Engineer: The target is a small ribosomal subunit protein uS7 domain-containing protein from Cryptophyceae.

Target sequence: MSVNIKKKLLISAYLKLFLKQGKQGKTEKLLKLSFSNLKKIKQMNPLLLFLDFIKKARPFCEVKSLRIRGSIQKIPVIIKQNRQKSLVLRWLLTNTVSRNEKTIVESLSKELIETVALQSRTIKVCDEMHKSAELNKIFIQFKN

Starting minibinder: DEELEEALLEVFLVMVEAFLKVDKIEEESEEGDEEADEKKDAIFEEAISKIESIFQNYWERNQ

A model of the two together, with the target as the first chain:
């Protein structure tokens, strides 16, 4: 991720925080909508939802670039458990910020709910990471 | 539920804070720096622990 993209994500997050709506009536309506989505799925404890989110979105393999014989090669590697959680949290933040819901709370709620349902952008990113690692494993086999 | 919305906002702020700390480390380090990678992972582990505490406290208040 380039420095400019990271800077845009940080600015977007601060702007959403700074422009937070303080009106009680408007906040109350948005909160009821978000809570209704959670109730609709299973009336789940948010902690259990978060733990299930981490469990389902954890990547196990990634691709590292290494210099071998003067050329750069992409090698699949197993991800340490703490890094698995780090990647998941990074994806949650970036995918929440990129969503187009009216409030950041609604964006976060939907990303969590959709990931538990295996239908979020976070799940797609995880699947793409695993697919890339599998493809590069095959290429290593064909290399003499 | 105002308390749920407040909890979710606090979770978001914890994530933003962690991201800012990690971004600062990435600006000061090069790719492949294992010490920097460990620091970044520790920041996210702490953030996850805070998020779990936020949701746990919400649940205990709203059984």

Analyst: All structures and binding effects here are computed predictions, not measurements.

Engineer: Binder Ile51 rests against target Phe50 and Leu89. Would swapping in I51L be an upgrade?

Analyst: No, a large predicted downgrade, with no reliable bound position. Leucine is the same size, so isoleucine's shape probably matters.

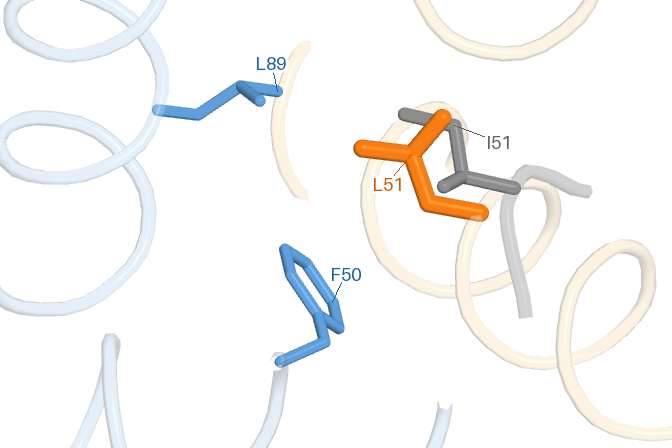
I51L, with the old side chain gray, the new one orange, and target Phe50 and Leu89 blue. Dashes in these pictures mark polar contacts in a single prediction; the discussion ignores those that don't recur across predictions.

Engineer: Binder Glu52 touches target Leu47, Phe50 and Leu51. Does binding go down after E52F?

Analyst: Yes, predicted binding goes down. The ring keeps those neighbors and adds target Ile54, so the contacts don't explain the loss.

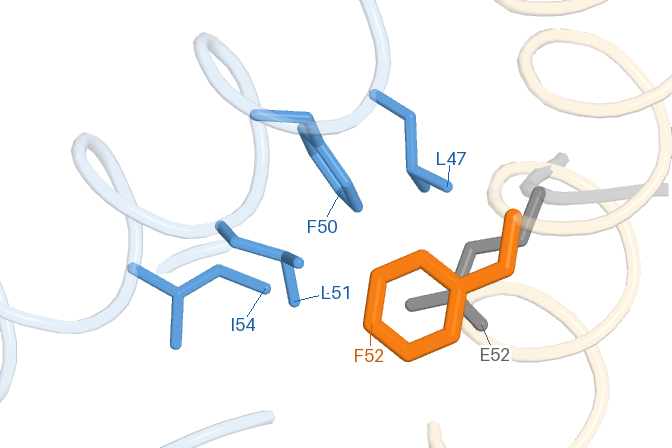
E52F beside target Leu47, Phe50, Leu51 and Ile54.

Engineer: Binder Leu13 has no steady partner, Met15 meets target Leu89, Leu92, Leu93 and Leu108, and binder Asp41 hydrogen-bonds to target Ser86. Would L13V+M15W+D41G mature affinity?

Analyst: No, modelled affinity erodes sharply, and the mutant cannot be placed confidently. Tryptophan may crowd the leucines, or glycine may loosen the helix.

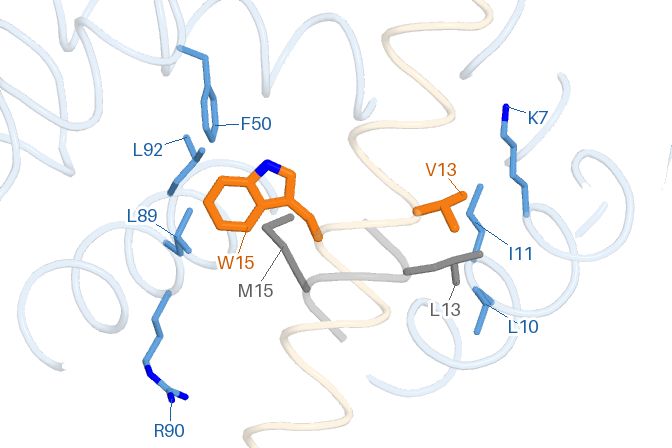
M15W and L13V with target residues including Leu10, Leu89 and Leu92.

Engineer: Binder Phe12 sits against target Leu93, Val97 and Ile104. Is binding better with F12R?

Analyst: No, it is predicted to be far worse, with no dependable docking. This greasy patch probably tolerates a charge poorly.

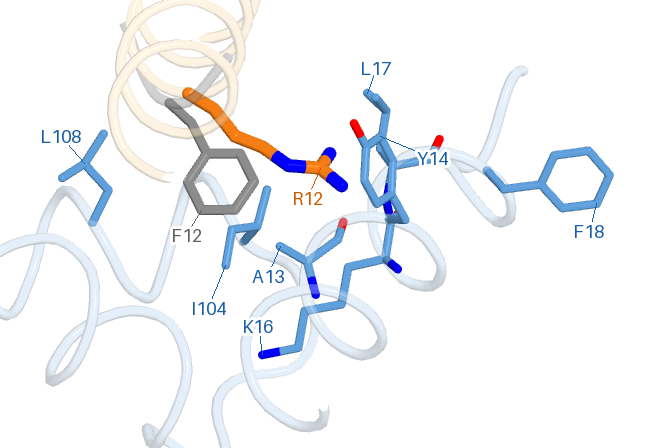
F12R laid onto the earlier design's pose, near target Tyr14, Leu17 and Ile104.

Engineer: Suppose someone swaps in M15W+F44L+E52R. Binder Met15 and Glu52 touch target leucines, while binder Phe44 covers target Ser86, Leu89 and Arg90. An upgrade?

Analyst: No, a steep predicted downgrade, leaving the binding mode uncertain. Trp15 again accompanies a loss, but no single mutation can be blamed.

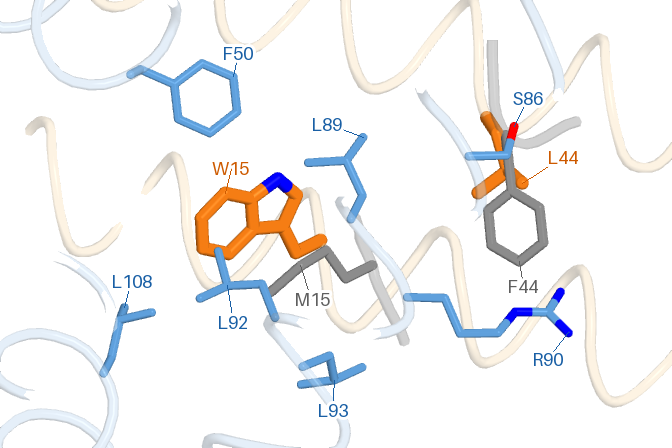
M15W and F44L near target Ser86, Leu89, Arg90 and Leu93.

Engineer: Does binding drop with F12A+E26A+K40N? Binder Phe12 occupies its hydrophobic patch, and Glu26 forms a salt bridge with target Arg90, which binder Lys40 only grazes.

Analyst: Yes, computed binding drops greatly. Of the patch, Ala12 retains only target Ile104, and the salt bridge disappears. Either loss could contribute.

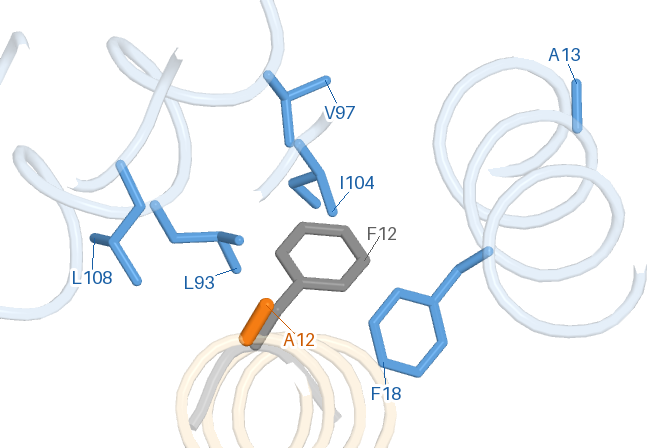
F12A facing target Leu93, Val97 and Ile104.

Engineer: Binder Asp41 touches target Asn82 and Arg83 and hydrogen-bonds to Ser86. Would D41E be affinity-maturing?

Analyst: No, predicted affinity erodes. Glu41 keeps only target Asn82, and the binder shifts, gaining contacts along its first helix. The longer side chain seems ill-suited to the hydrogen bond.

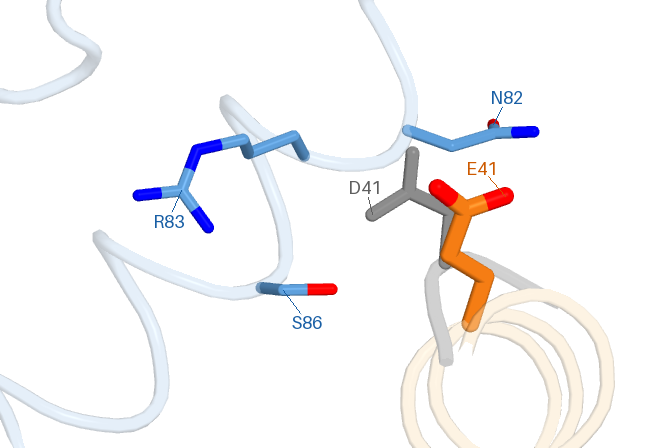
D41E beside target Asn82, Arg83 and Ser86.

Engineer: Is binding better with L8F+M15G+F19Q? Binder Leu8 touches target Val105 and Leu108, binder Met15 meets the leucine cluster, and binder Phe19 leans on target Leu93.

Analyst: Yes, it is predicted to be better, making this the current lead. Phe8 adds target Ile41, Ser109 and Leu112, while Gly15 and Gln19 make little contact. The binder shifts, bringing its Phe12 to target Tyr14 and its Leu20 to target Ala13. Fuller packing or the repositioning may help, but the mutations' effects can't be separated.

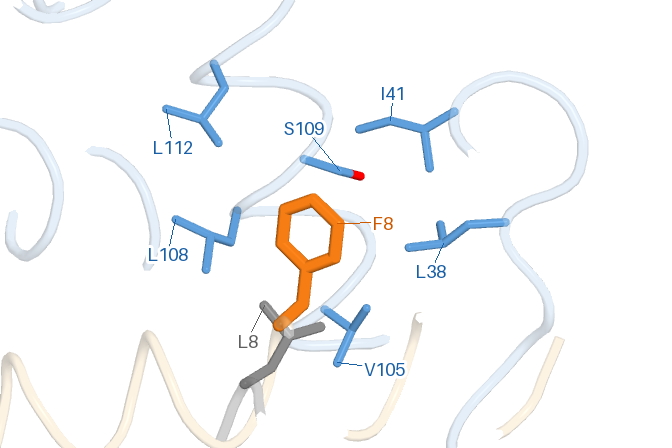
L8F among target Ile41, Val105, Leu108, Ser109 and Leu112.

Engineer: Binder Phe55 lies on target Pro46, Leu47 and Phe50. Would F55L upgrade the current lead?

Analyst: No, the prediction is more of a wash, so Phe55 stays. Leucine reaches the same residues, which apparently suffices in this background.

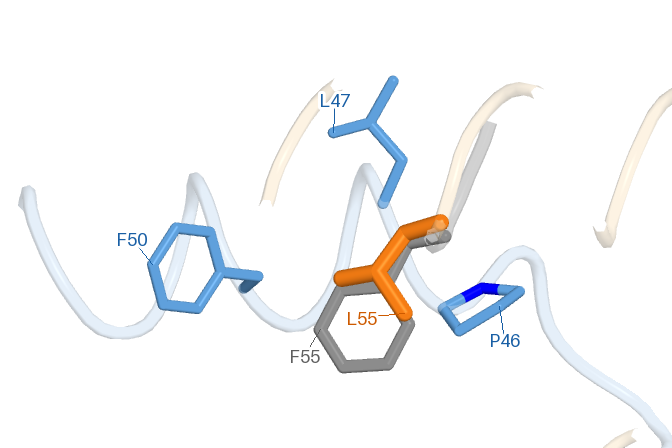
F55L against target Pro46, Leu47 and Phe50.

Engineer: Binder Phe8 and Phe12 occupy their hydrophobic sites, and Tyr58 touches target Pro46. Does binding fall with F8T+F12W+Y58H?

Analyst: Yes, modelled binding falls a long way. The binder shifts, Thr8 loses target Ile41, Ser109 and Leu112, Trp12 trades some neighbors, and His58 scarcely reaches the proline. Lost packing at position 8 is one plausible cause.

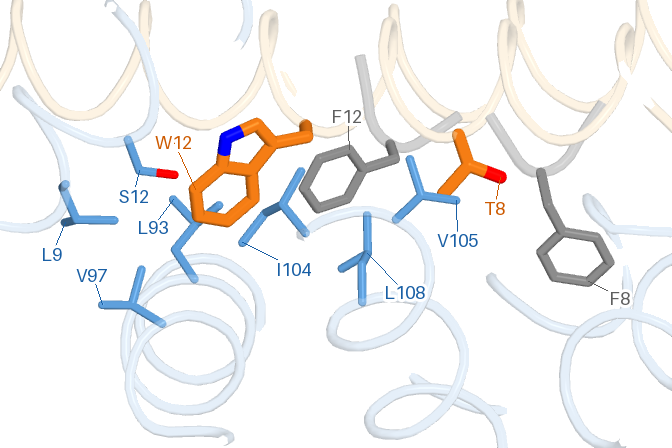
F12W and F8T near target Leu93, Val97, Val105 and Leu108.

Engineer: Binder Phe8 nestles among target Ile41, Val105, Leu108, Ser109 and Leu112. Would F8Y mature affinity?

Analyst: Yes, predicted affinity improves, and this mutant becomes the current lead. Tyrosine keeps those partners except Leu112. Its hydroxyl may suit a partly exposed site, but the contacts don't explain the gain.

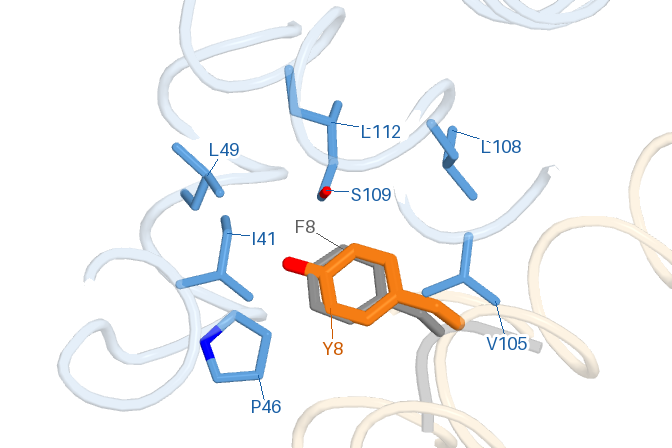
F8Y among target Ile41, Pro46, Val105, Leu108 and Ser109.

Engineer: Is binding better with E6W+F55I+W59A? Binder Glu6 pairs with target Lys7, while binder Phe55 and Trp59 cover the target stretch around Pro46.

Analyst: No, it is expected to be much worse, with no trustworthy placement. Removing a salt bridge and two interface rings together probably costs too much.

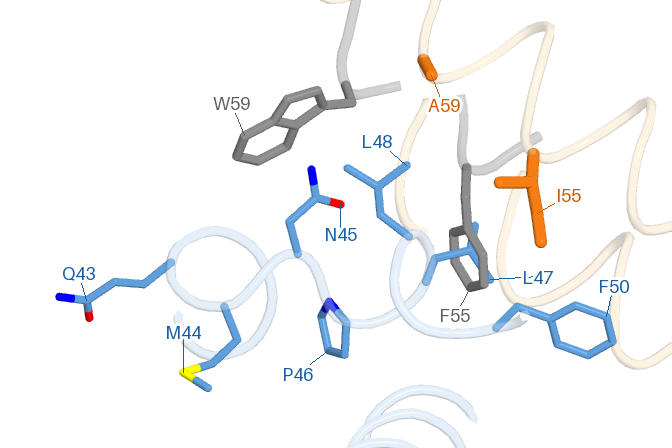
F55I and W59A beside target Met44, Asn45, Pro46 and Phe50.

Engineer: Binder Phe55 still touches target Pro46, Leu47 and Phe50. With Tyr8 in place, would F55L be an upgrade?

Analyst: No, this time it is a large predicted downgrade. Leucine keeps those partners, and although binder Leu20 leaves target Ala13, the contacts offer no clear explanation. Tolerance in one background need not transfer to another.

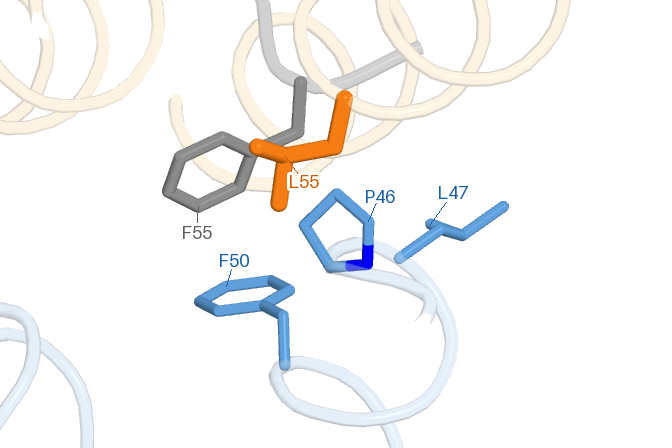
F55L with target Pro46, Leu47 and Phe50.

Engineer: Glu31, in the binder's loop, has no steady target contact. Does binding go down with E31P?

Analyst: No, predicted binding stays level, and the mutation isn't kept. Proline also lacks a steady partner, and the loop presumably accommodates its rigidity.

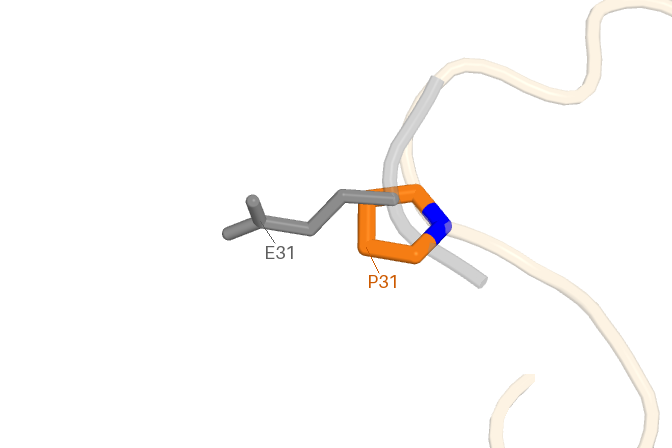
E31P, with no target residue close enough to draw.

Engineer: Binder Val11 only brushes target Leu108. Would V11L count as affinity-maturing?

Analyst: No, computed affinity erodes, even though Leu11 now sits against that leucine. The cause is unclear, but added contact is no guarantee of improvement.

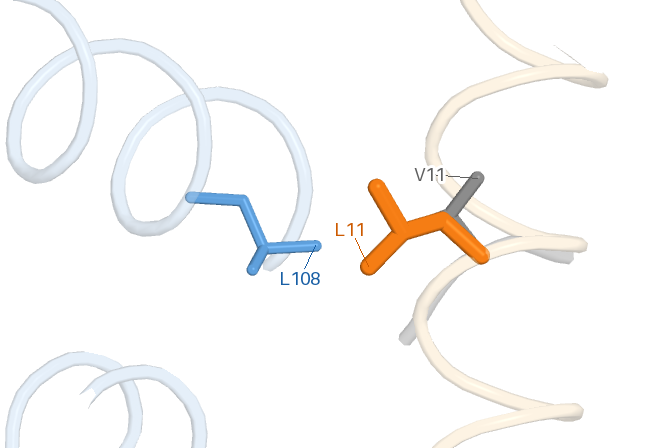
V11L next to target Leu108.

Engineer: Binder Asp41 still meets target Asn82 and Arg83 and hydrogen-bonds to Ser86. Is binding better with D41P?

Analyst: No, far worse in the prediction, and no convincing complex emerges. Proline cannot make that side-chain hydrogen bond and probably distorts the helix.

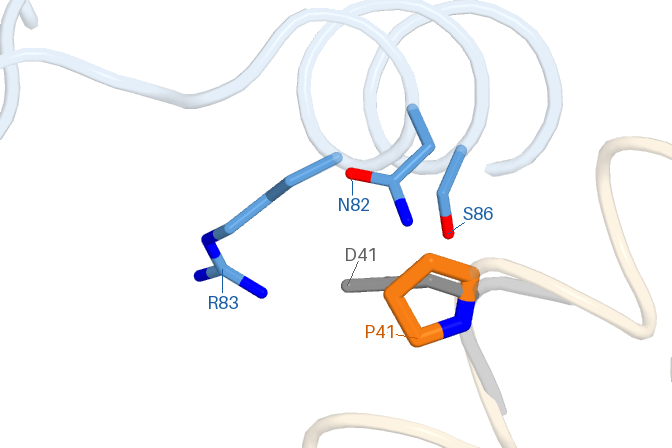
D41P laid onto the earlier design's pose, beside target Asn82, Arg83 and Ser86.

Engineer: Binder Glu45 touches target Asn82. Suppose someone swaps in E45N. Is that an upgrade?

Analyst: Yes, a predicted upgrade, giving a new current lead. Asn45 keeps the contact and adds a hydrogen bond to that residue's backbone, probably because the shorter amide fits the spacing.

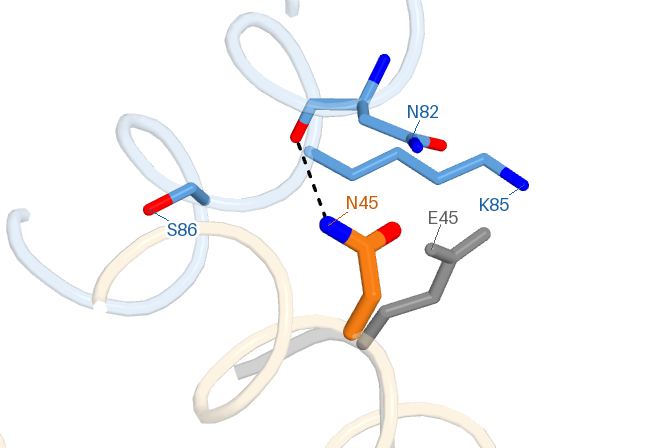
E45N near target Asn82, Lys85 and Ser86.

Engineer: Does binding decline with L20F+E26R+W59R? Binder Leu20 touches target Ala13 and Lys16, binder Glu26 pairs with target Arg90, and binder Trp59 covers target Met44 through Pro46.

Analyst: Yes, predicted binding declines steeply, and the placement becomes unreliable. Arg26 may repel target Arg90, and losing tryptophan may weaken packing, though neither effect is isolated.

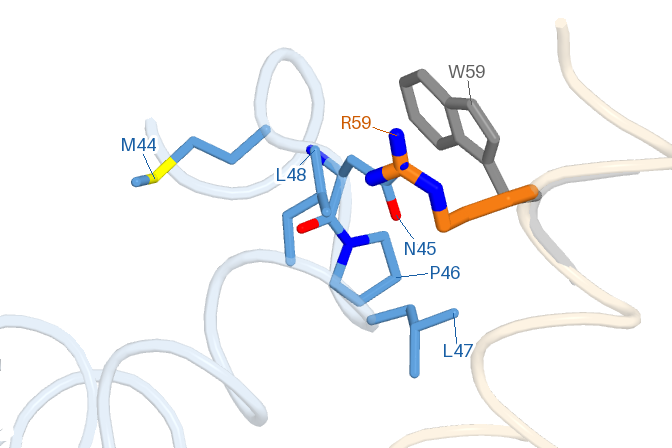
W59R laid onto the earlier design's pose, near target Met44, Asn45 and Pro46.

Engineer: Which design is best overall?

Analyst: The one carrying L8Y+M15G+F19Q+E45N. It is predicted to bind far better than the start, with a confidently modelled interface.

Final sequence: DEELEEAYLEVFLVGVEAQLKVDKIEEESEEGDEEADEKKDAIFNEAISKIESIFQNYWERNQ

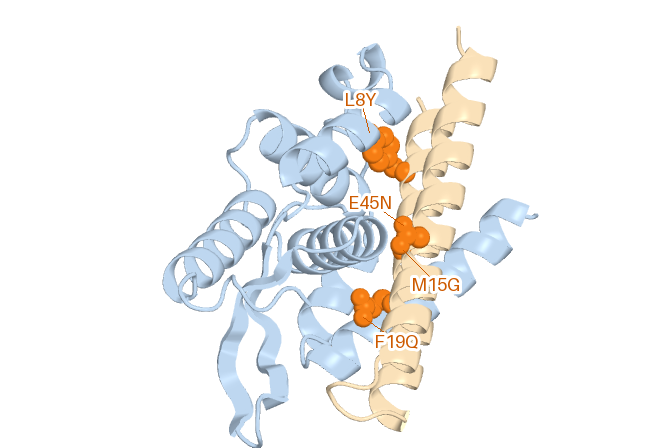
The final complex, with the target pale blue, the binder pale orange, and side chains that differ from the start as orange spheres.

Engineer: What does this target want from a binder?

Analyst: The predictions favor two helices presenting well-fitted hydrophobic side chains. On the first, they favor an aromatic at position 8, preferably tyrosine, against target Ile41, Val105 and Leu108, and phenylalanine at 12 against target Leu93, Val97 and Ile104. Binder Gly15 and Gln19 belong to the favored combination, though their individual value is unknown.

On the second helix, they favor Ile51 against target Phe50 and Leu89, glutamate over phenylalanine at 52, and binder Phe55 over target Pro46. Short polar side chains suit positions 41 and 45, with aspartate bonding to target Ser86 and asparagine to the target's Asn82 backbone. Binder Glu26, Phe44 and Trp59 also look worth keeping, although that evidence comes from combined mutations.

The predictions argue against arginine at 12, glutamate or proline at 41, and possibly tryptophan at 15. Even mild-looking changes to leucine at 11, 51 or 55 can weaken predicted binding, so each needs judging in the design that will carry it.